Sequence changes in a nanobody directed at a HicB-like antitoxin

The target is a bacterial protein containing a HicB-like antitoxin domain, and the sequence used here may represent only one domain of it. The site combines a helix, which carries a hydrophobic patch followed by a run of aspartates, with the neighbouring strands and loops.

Target sequence: MHNEFTAIVERDGKWFIAHCPEVPGANGQGKTKAECLKSLGAAIQLILDDRRDDALRGLPAGAKRELVAIG

The binder is a nanobody of 122 residues, with this starting sequence: QVQLVESGGGLVQAGGSLRLSCAASGRTFSDYTMAWFRRAPGKEREFVAAINRRGRSTYYTDSVKGRFTISRDHAKNTVSLQMNSLRPEDTAVYYCAANGFDRPAIRFVDSWGQGTRVTVSA

This is the structural model for those sequences.
């Protein structure tokens, strides 16, 4: 699997708007679809970085962080 | 839900710097991704910069990358925008915005400030 996310794209007047169902709160907008998707990708990154930081807070003594690749 | 007040705008010559500040009050400032938008006269608001809840990750529109820096201070409940190498095209009213974690689109900002005016003279 790739690091790809679903974008649901709509029109709102002159704007393209989008959200990512896999990442609640991630939204994007732009005057073109390409700009809109770039905006959404930035939002996804910001939220996922927050999730990782939140998950790493308060780890018990002796816990170790490891990385697992998927796909 | 969160009340936002911007400050720090003013008149500056091209090449100069300004630091905008956004004071937040109300519940749970730390629950919001924060952003700056701007609106030039006769134009729609456009995105400038965003910072995630924890403050570690940022995103900028292309025209301000390398010149503007967004930051946040959880102890003071503030978001700042350091604007360097200002250009006349940066002239706008700058708005602080809070985008709640549970909102599906950036155009559905939970709270806006009233704006602070930045004028950059040639």
């Amino acid at each position: 699997m790739h690091n790809e996310f679903t974008a649901i794209v709509e029109r709102d007047g002159k704007w393209f708007i989008a959200h990512c169902p896999e990442v609640p709160g991630a939204n994007g907008q732009g005057k073109t679809k390409a700009e809109c998707l770039k905006s959404l990708g930035a939002a996804i990154q910001l939220i996922l970085d927050d999730r990782r930081d939140d998950a790493l807070r308060g780890l018990p003594a002796g816990a170790k962080r490891e990385l697992v690749a998927i796909g | 839900q969160v009340q936002l007040v911007e400050s720090g705008g003013g008149l500056v010559q091209a090449g100069g710097s300004l630091r905008l500040s956004c004071a937040a009050s109300g519940r749970t400032f730390s629950d919001y991704t924060m952003a700056w938008f701007r609106r030039a006269p006769g134009k729609e608001r456009e995105f400038v910069a965003a910072i995630n809840r924890r403050g570690r990750s940022t995103y900028y529109t292309d025209s301000v990358k390398g010149r503007f820096t967004i930051s946040r201070d959880h102890a003071k409940n503030t978001v700042s925008l350091q604007m360097n190498s200002l250009r006349p095209e940066d002239t706008a009213v700058y708005y602080c915005a809070a985008n709640g974690f549970d909102r599906p689109a950036i155009r559905f900002v939970d709270s806006w400030g009233q704006g602070t005016r930045v004028t950059v003279s040639a």

Residues are numbered sequentially along each chain, without an antibody numbering scheme. All structures, and all judgments of stronger, weaker or unchanged binding, are computed rather than measured.

In the starting model, the binder's second hypervariable loop, CDR2, lies along the target helix, from Ala42 and Leu46 to the acidic Asp49, Asp50, Asp53 and Asp54. The third loop, CDR3, meets the target strands at Asp12, Trp15, Asn27 and Gln29. Each variant is made from and compared with the parent sequence, meaning the best design up to that point.

Variant 1. With D102G and R103G, the binder is predicted to grip the target better. In CDR3, Asp102 has no stable partner, and Arg103 makes a backbone hydrogen bond to target Asn27. The glycines only graze the target, but binder Ala105 now rests against target Gly28 and Gln29. A smaller, more flexible segment may let the loop settle against the strand, although neither change is tested alone. Both are carried forward.

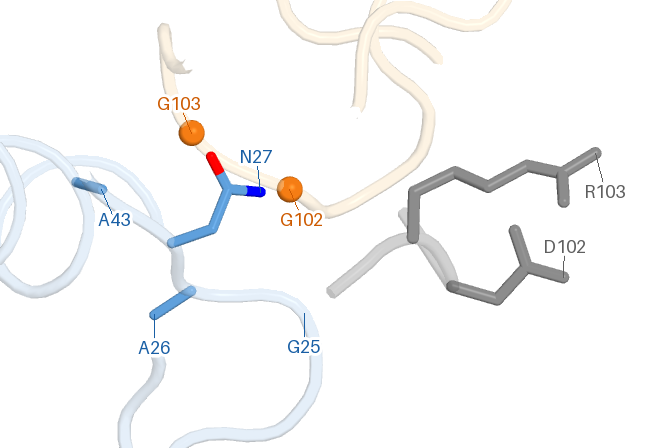
D102G and R103G near target Gly25, Ala26, Asn27 and Ala43, with the old binder laid onto the new pose, old side chains in gray, new ones in orange and target residues in blue. Each close-up shows one of several predicted models, with close polar atoms joined by dashes; some don't hold up in repeat predictions, and the text doesn't count them.

Variant 2. Against the parent sequence, the R54S and G103R variant loses heavily on predicted affinity. In the parent, CDR2 Arg54 forms a salt bridge with target Asp54 and a backbone hydrogen bond to target Asp50, while binder Gly103 lies near target Asn27 and Ala43. The variant cannot be placed reliably on the target, so its contacts are unknown. Serine cannot form the salt bridge, and arginine returns bulk to CDR3, but these effects are not separated here. Neither change is kept.

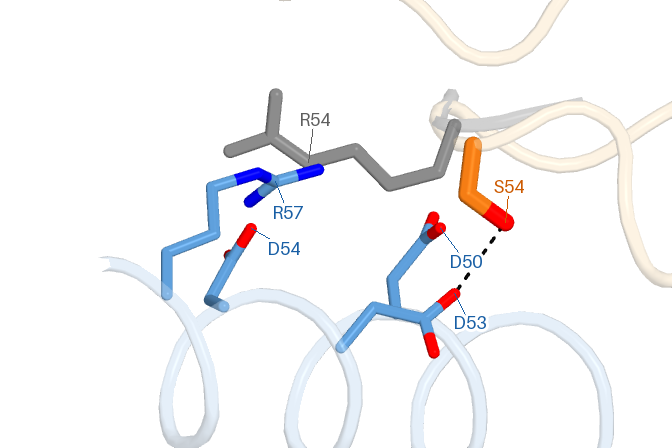
R54S beside target Asp50, Asp53, Asp54 and Arg57.

Variant 3. R56Y with G103H leaves the modelled hold on the target much looser. CDR2 Arg56 of the parent pairs with target Asp49 and Asp53, a charge match that tyrosine cannot supply. Histidine puts a ring where binder Gly103 just brushes the target. Either could account for the loss, but no dependable model of the complex emerges, and the parent sequence stands.

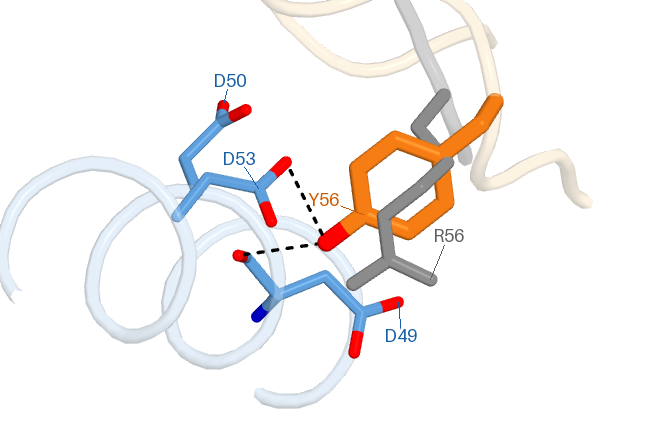
R56Y beside target Asp49, Asp50 and Asp53.

Variant 4. Versus the parent sequence, Y59V with F101W is predicted to bind about equally well. In CDR2, Val59 keeps the tyrosine's contact with target Ala42 and adds target Leu46. In CDR3, Phe101 only skims target Pro24, Gly25 and Ile47, whereas Trp101 lies against target Ala43 and Ile47. The extra hydrophobic contact brings no clear net benefit, and the changes are not adopted.

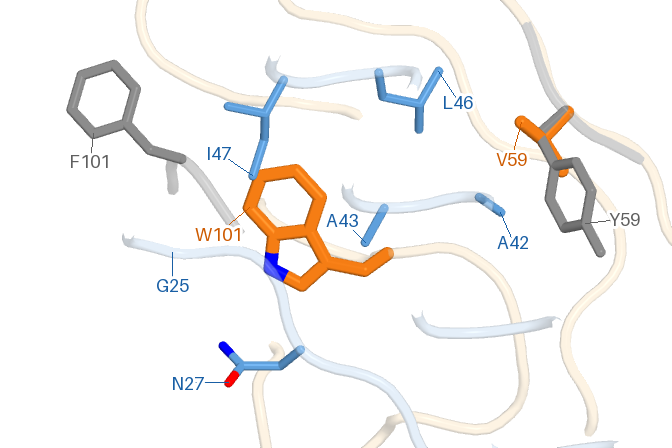
F101W and Y59V near target Ala42, Ala43, Leu46 and Ile47, with the old binder laid onto the new pose.

Variant 5. G102R with G103P weakens computed affinity for the target. Like the glycines they replace, both CDR3 residues make only glancing contact around target Asn27. Binder Ala105, however, loses its packing against target Gly28 and Gln29. Arginine and especially proline allow fewer backbone shapes than glycine, which may pull the loop away from the strand. The glycines stay.

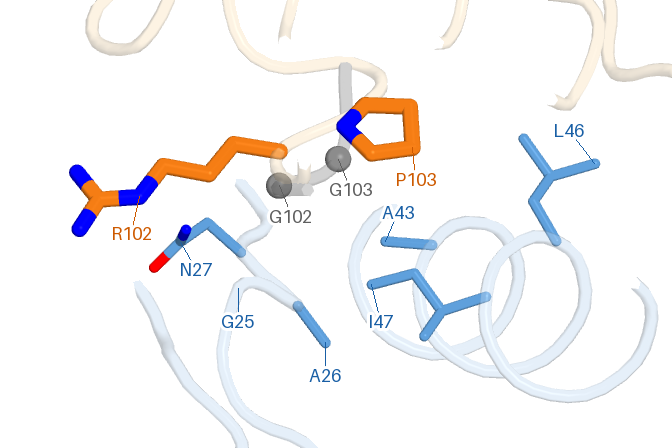
G102R and G103P near target Gly25, Ala26, Asn27 and Ala43.

Variant 6. With R54K and A105Q, the modelled association seems to deteriorate sharply. Binder Lys54 preserves the arginine's salt bridge to target Asp54 and its backbone hydrogen bond to target Asp50. In CDR3, Gln105 still touches target Gly28 and Gln29, but lacks the alanine's packing and backbone hydrogen bond at target Asn27. This suggests that the longer side chain fits poorly against the strand, although the lysine may contribute. Both changes are dropped.

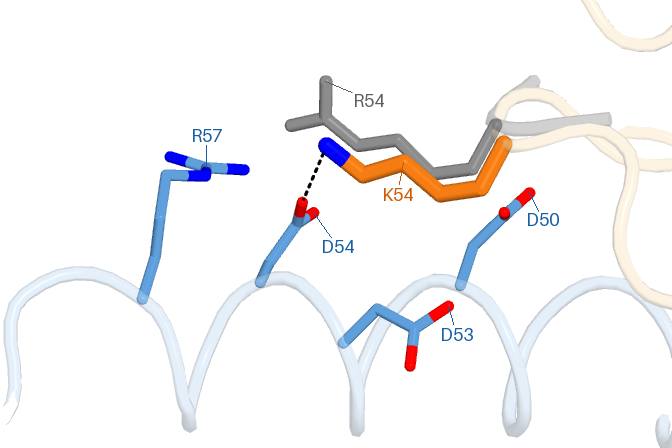
R54K beside target Asp50, Asp53, Asp54 and Arg57.

Variant 7. With A50K and G103E, the binder is expected to grip the target far worse. In the parent, CDR2 Ala50 sits at the edge of target Leu46, and CDR3 Gly103 is close to target Asn27 and Ala43. Both changes bring long, charged side chains toward an uncharged surface, where burial would probably be costly. The variant yields no trustworthy bound arrangement in which to check this, and it is set aside.

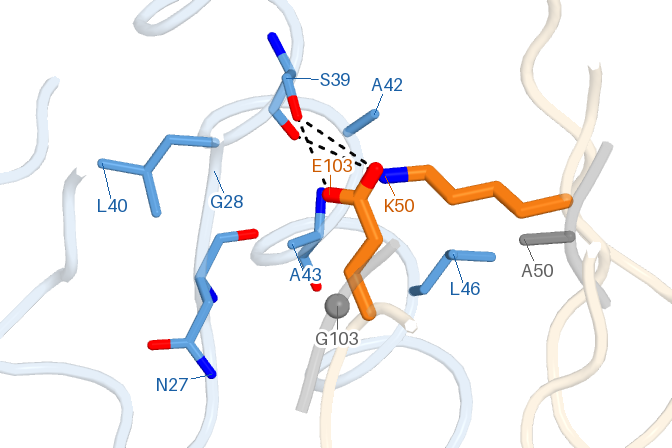
G103E and A50K near target Asn27, Ser39, Ala42, Ala43 and Leu46.

Variant 8. R56H with A105G leaves the predicted hold looser than that of the parent sequence. Binder His56 touches and hydrogen-bonds to target Asp53, but the arginine's salt bridges to target Asp49 and Asp53 are gone. Binder Gly105 gives up the alanine's backbone hydrogen bond to target Asn27 and its packing along the strand, leaving only faint contact with target Gln29. Each loss is a plausible cause, and neither change is retained.

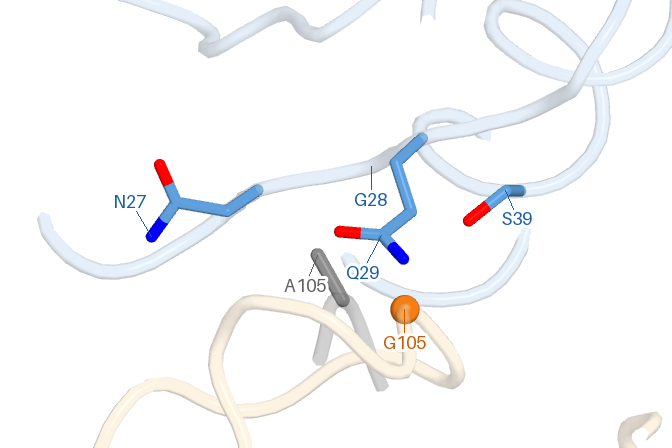
A105G beside target Asn27, Gly28, Gln29 and Ser39.

Variant 9. Versus the parent sequence, F101G is predicted to bind better. The ring of CDR3 Phe101 makes only marginal contact with the target, and the glycine is similarly loose near target Gly25, Ala26 and Ile47. The gain in contact appears further along the loop, where binder Pro104 now meets target Ala42. Removing a large side chain may free CDR3 to seat more closely, consistent with the lack of benefit in the tryptophan-bearing variant 4. F101G joins the parent sequence.

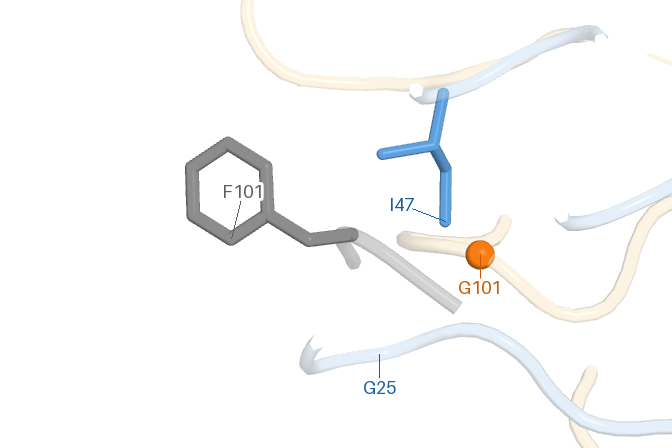
F101G beside target Gly25 and Ile47.

Variant 10. Against the parent sequence, the P104L and I106E variant wins on predicted affinity by a wide margin. CDR3 Pro104 rests on target Ser39 and Ala42, whereas Leu104 covers target Ala42 and Ala43 and hydrogen-bonds to target Asn27, backbone to backbone. Leucine has the amide hydrogen that proline lacks, which may help the loop pair with the strand. Binder Glu106 keeps the isoleucine's backbone hydrogen bond to target Gln29 but loses its packing there.

Elsewhere, binder Gly103 and Ala105 gain backbone hydrogen bonds to target Gly25 and Asn27, respectively, and framework Glu44 bonds to target Trp15. Binder Arg107 loses its backbone bond to target Gln29. This variant alone does not divide the credit, and both changes are carried forward.

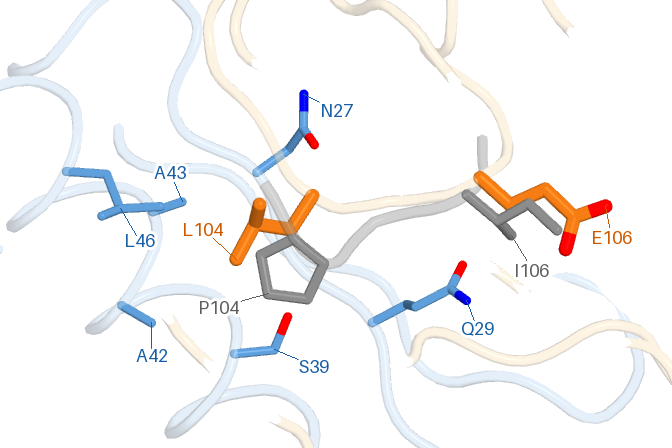
P104L and I106E near target Asn27, Gln29, Ser39, Ala42 and Ala43, with the old binder laid onto the new pose.

Variant 11. L104Y with R107Y greatly weakens computed affinity. Binder Tyr104 reaches target Leu46 and bonds to the backbone of target Ser39, but the leucine's hydrogen bonds to target Asn27 disappear, as do the contacts of binder Ala105 with that residue. Binder Tyr107 contacts target Asp12, Ile17 and Gln29, at the price of the arginine's salt bridges to target Glu10 and Asp12. The new contacts apparently fail to repay the lost strand pairing and charge match. The parent sequence is unchanged.

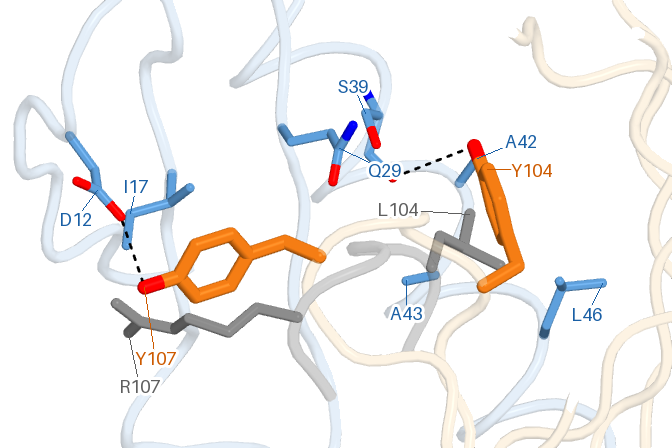
L104Y and R107Y near target Asp12, Ile17, Gln29, Ser39, Ala42, Ala43 and Leu46.

Variant 12. With N52K, the predicted association seems to deteriorate severely. CDR2 Asn52 hydrogen-bonds to target Asp50 and to the backbone of target Leu46. Lysine makes neither bond and instead forms a salt bridge with target Asp53, which binder Arg56 then no longer engages. Binder Ser57 also loses its packing on target Asp49. Even beside an acidic surface, added positive charge appears to be a poor substitute for a short, well-placed polar group. Asparagine is retained.

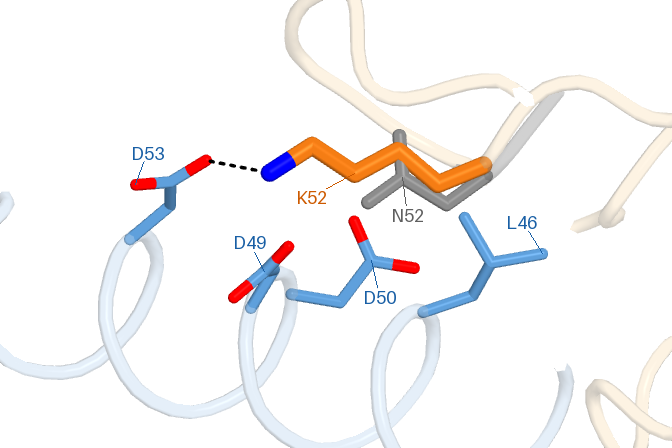
N52K beside target Leu46, Asp49, Asp50 and Asp53.

Variant 13. With S57N and G103N, the binder is modelled to grip the target worse. CDR2 Asn57 keeps the serine's contacts with target Asp49 and adds target Leu46. CDR3 Asn103 keeps the backbone bond to target Gly25 and leans on target Asn27, while binder Phe108 gains contact with target Ile17. However, binder Leu104 and Ala105 both lose some backbone hydrogen bonding to target Asn27. The new side chain at position 103 may disturb that network, though its effect is not isolated. Neither change is kept.

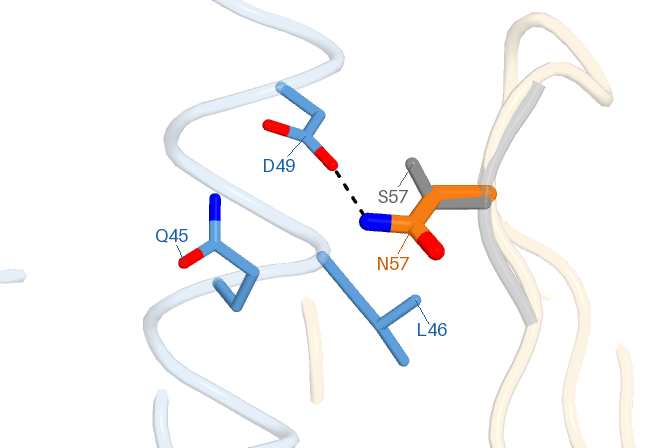
S57N beside target Gln45, Leu46 and Asp49.

Variant 14. L104P leaves the computed hold on the target much looser. The proline touches target Ser39 and Ala43 but makes none of the leucine's hydrogen bonds to target Asn27. The backbone bonds from binder Gly103 to target Gly25 and from binder Glu106 to target Gln29 also vanish. Because Glu106 remains in place, this reversal isolates position 104 and suggests that leucine supplies much of the gain in variant 10. Leucine stays.

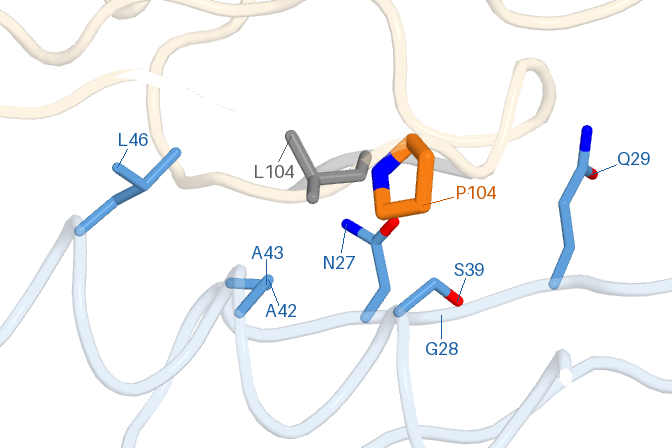
L104P near target Asn27, Gln29, Ser39, Ala42 and Ala43.

Variant 15. Versus the parent sequence, T58L with L104Y is predicted to bind far worse. CDR2 position 58 hardly reaches target Leu46 as either threonine or leucine. Binder Tyr104 here keeps the hydrogen bonds to target Asn27 and extends its packing to target Ser39 and Leu46. Among other shifts, the backbone bond to target Gly25 moves from binder Gly103 to Gly102, and binder Arg56 loses its packing on target Asp53. The larger ring may displace the loop, but the contacts do not explain so large a loss. The variant is discarded.

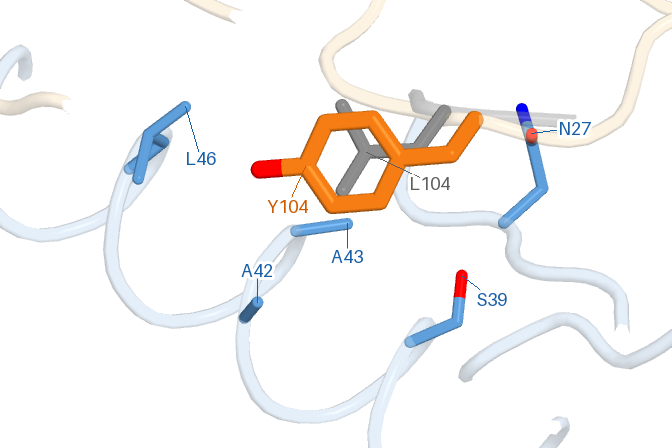
L104Y near target Asn27, Ser39, Ala42, Ala43 and Leu46.

Variant 16. Against the parent sequence, the R54M variant roughly ties on predicted affinity. Binder Arg54 forms a salt bridge with target Asp54 but also lies close to the positive charge of target Arg57. Methionine removes both interactions, keeps the backbone hydrogen bond to target Asp50, and lies against target Asp50, Asp53 and Arg57. The lost attraction and the relieved repulsion may approximately cancel. The parent sequence keeps arginine.

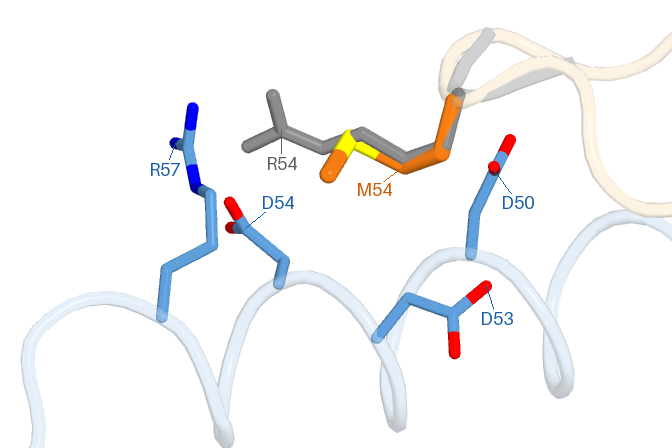
R54M beside target Asp50, Asp53, Asp54 and Arg57.

Variant 17. R54G leaves computed affinity about as it is. Glycine gives up the arginine's salt bridge to target Asp54 and its packing on target Asp53 and Arg57, retaining only the backbone hydrogen bond to target Asp50. The side chain at binder position 54 therefore seems to add little overall. This points to G103R and A105Q as the likelier causes of the losses in variants 2 and 6, although those have an earlier parent. R54G is not adopted.

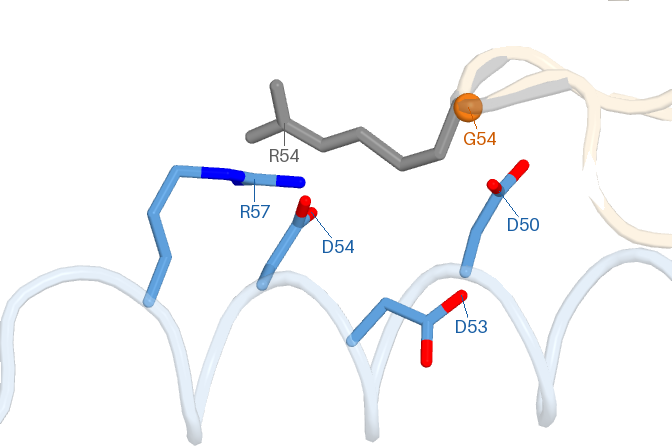
R54G beside target Asp50, Asp53, Asp54 and Arg57.

The best design overall is variant 10, which carries F101G, D102G, R103G, P104L and I106E, all in CDR3. It is predicted to bind far better than the starting design, and its interface is modelled with confidence.

Final sequence: QVQLVESGGGLVQAGGSLRLSCAASGRTFSDYTMAWFRRAPGKEREFVAAINRRGRSTYYTDSVKGRFTISRDHAKNTVSLQMNSLRPEDTAVYYCAANGGGGLAERFVDSWGQGTRVTVSA

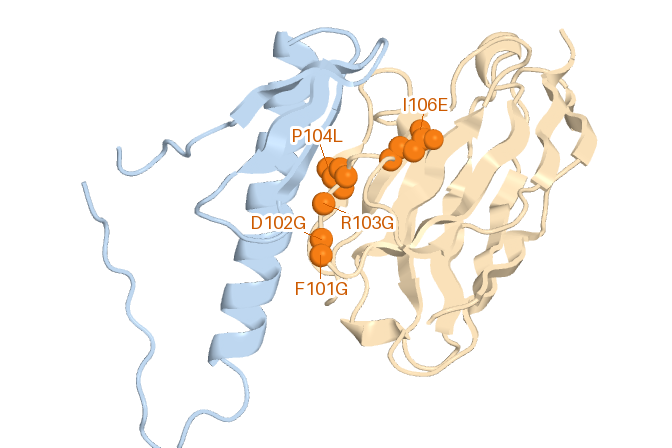
The whole final complex, with the target in pale blue, the binder in pale orange and the side chains that differ from the start as orange spheres.

The predictions favor a binder whose CDR3 backbone hydrogen-bonds along target Gly25, Asn27 and Gln29. Glycines at binder positions 101 to 103 appear to permit this fit. At binder position 104, leucine combines a free backbone amide with a medium-sized hydrophobic side chain over target Ala42 and Ala43. Alanine at 105 lies closely against the strand, and variants containing either glutamine or glycine there fare worse. Binder Glu106 bonds through its backbone, and no separate benefit of its side chain is established. Binder Arg107 matches the negative charges of target Glu10 and Asp12.

Along the target helix, the predictions favor the short, polar Asn52 in CDR2 and, on the evidence of paired changes, a positive Arg56 facing target Asp53. Binder Arg53 and Ser57 engage target Asp50 and Asp49, and framework Glu44 and Asp62 pair with target Lys14 and Lys38, though none of these is tested alone. Binder position 54 tolerates side chains as different as methionine and glycine.

The clearest changes to avoid in the binder are proline at 104 and lysine at 52. Tyrosine at 104 and anything tried in place of glycine at 103 also accompany predicted losses, always alongside another change. Added side-chain contact does not by itself improve predicted binding, and the favored design is the one that lays CDR3 closely along the target strand while preserving the polar contacts of CDR2.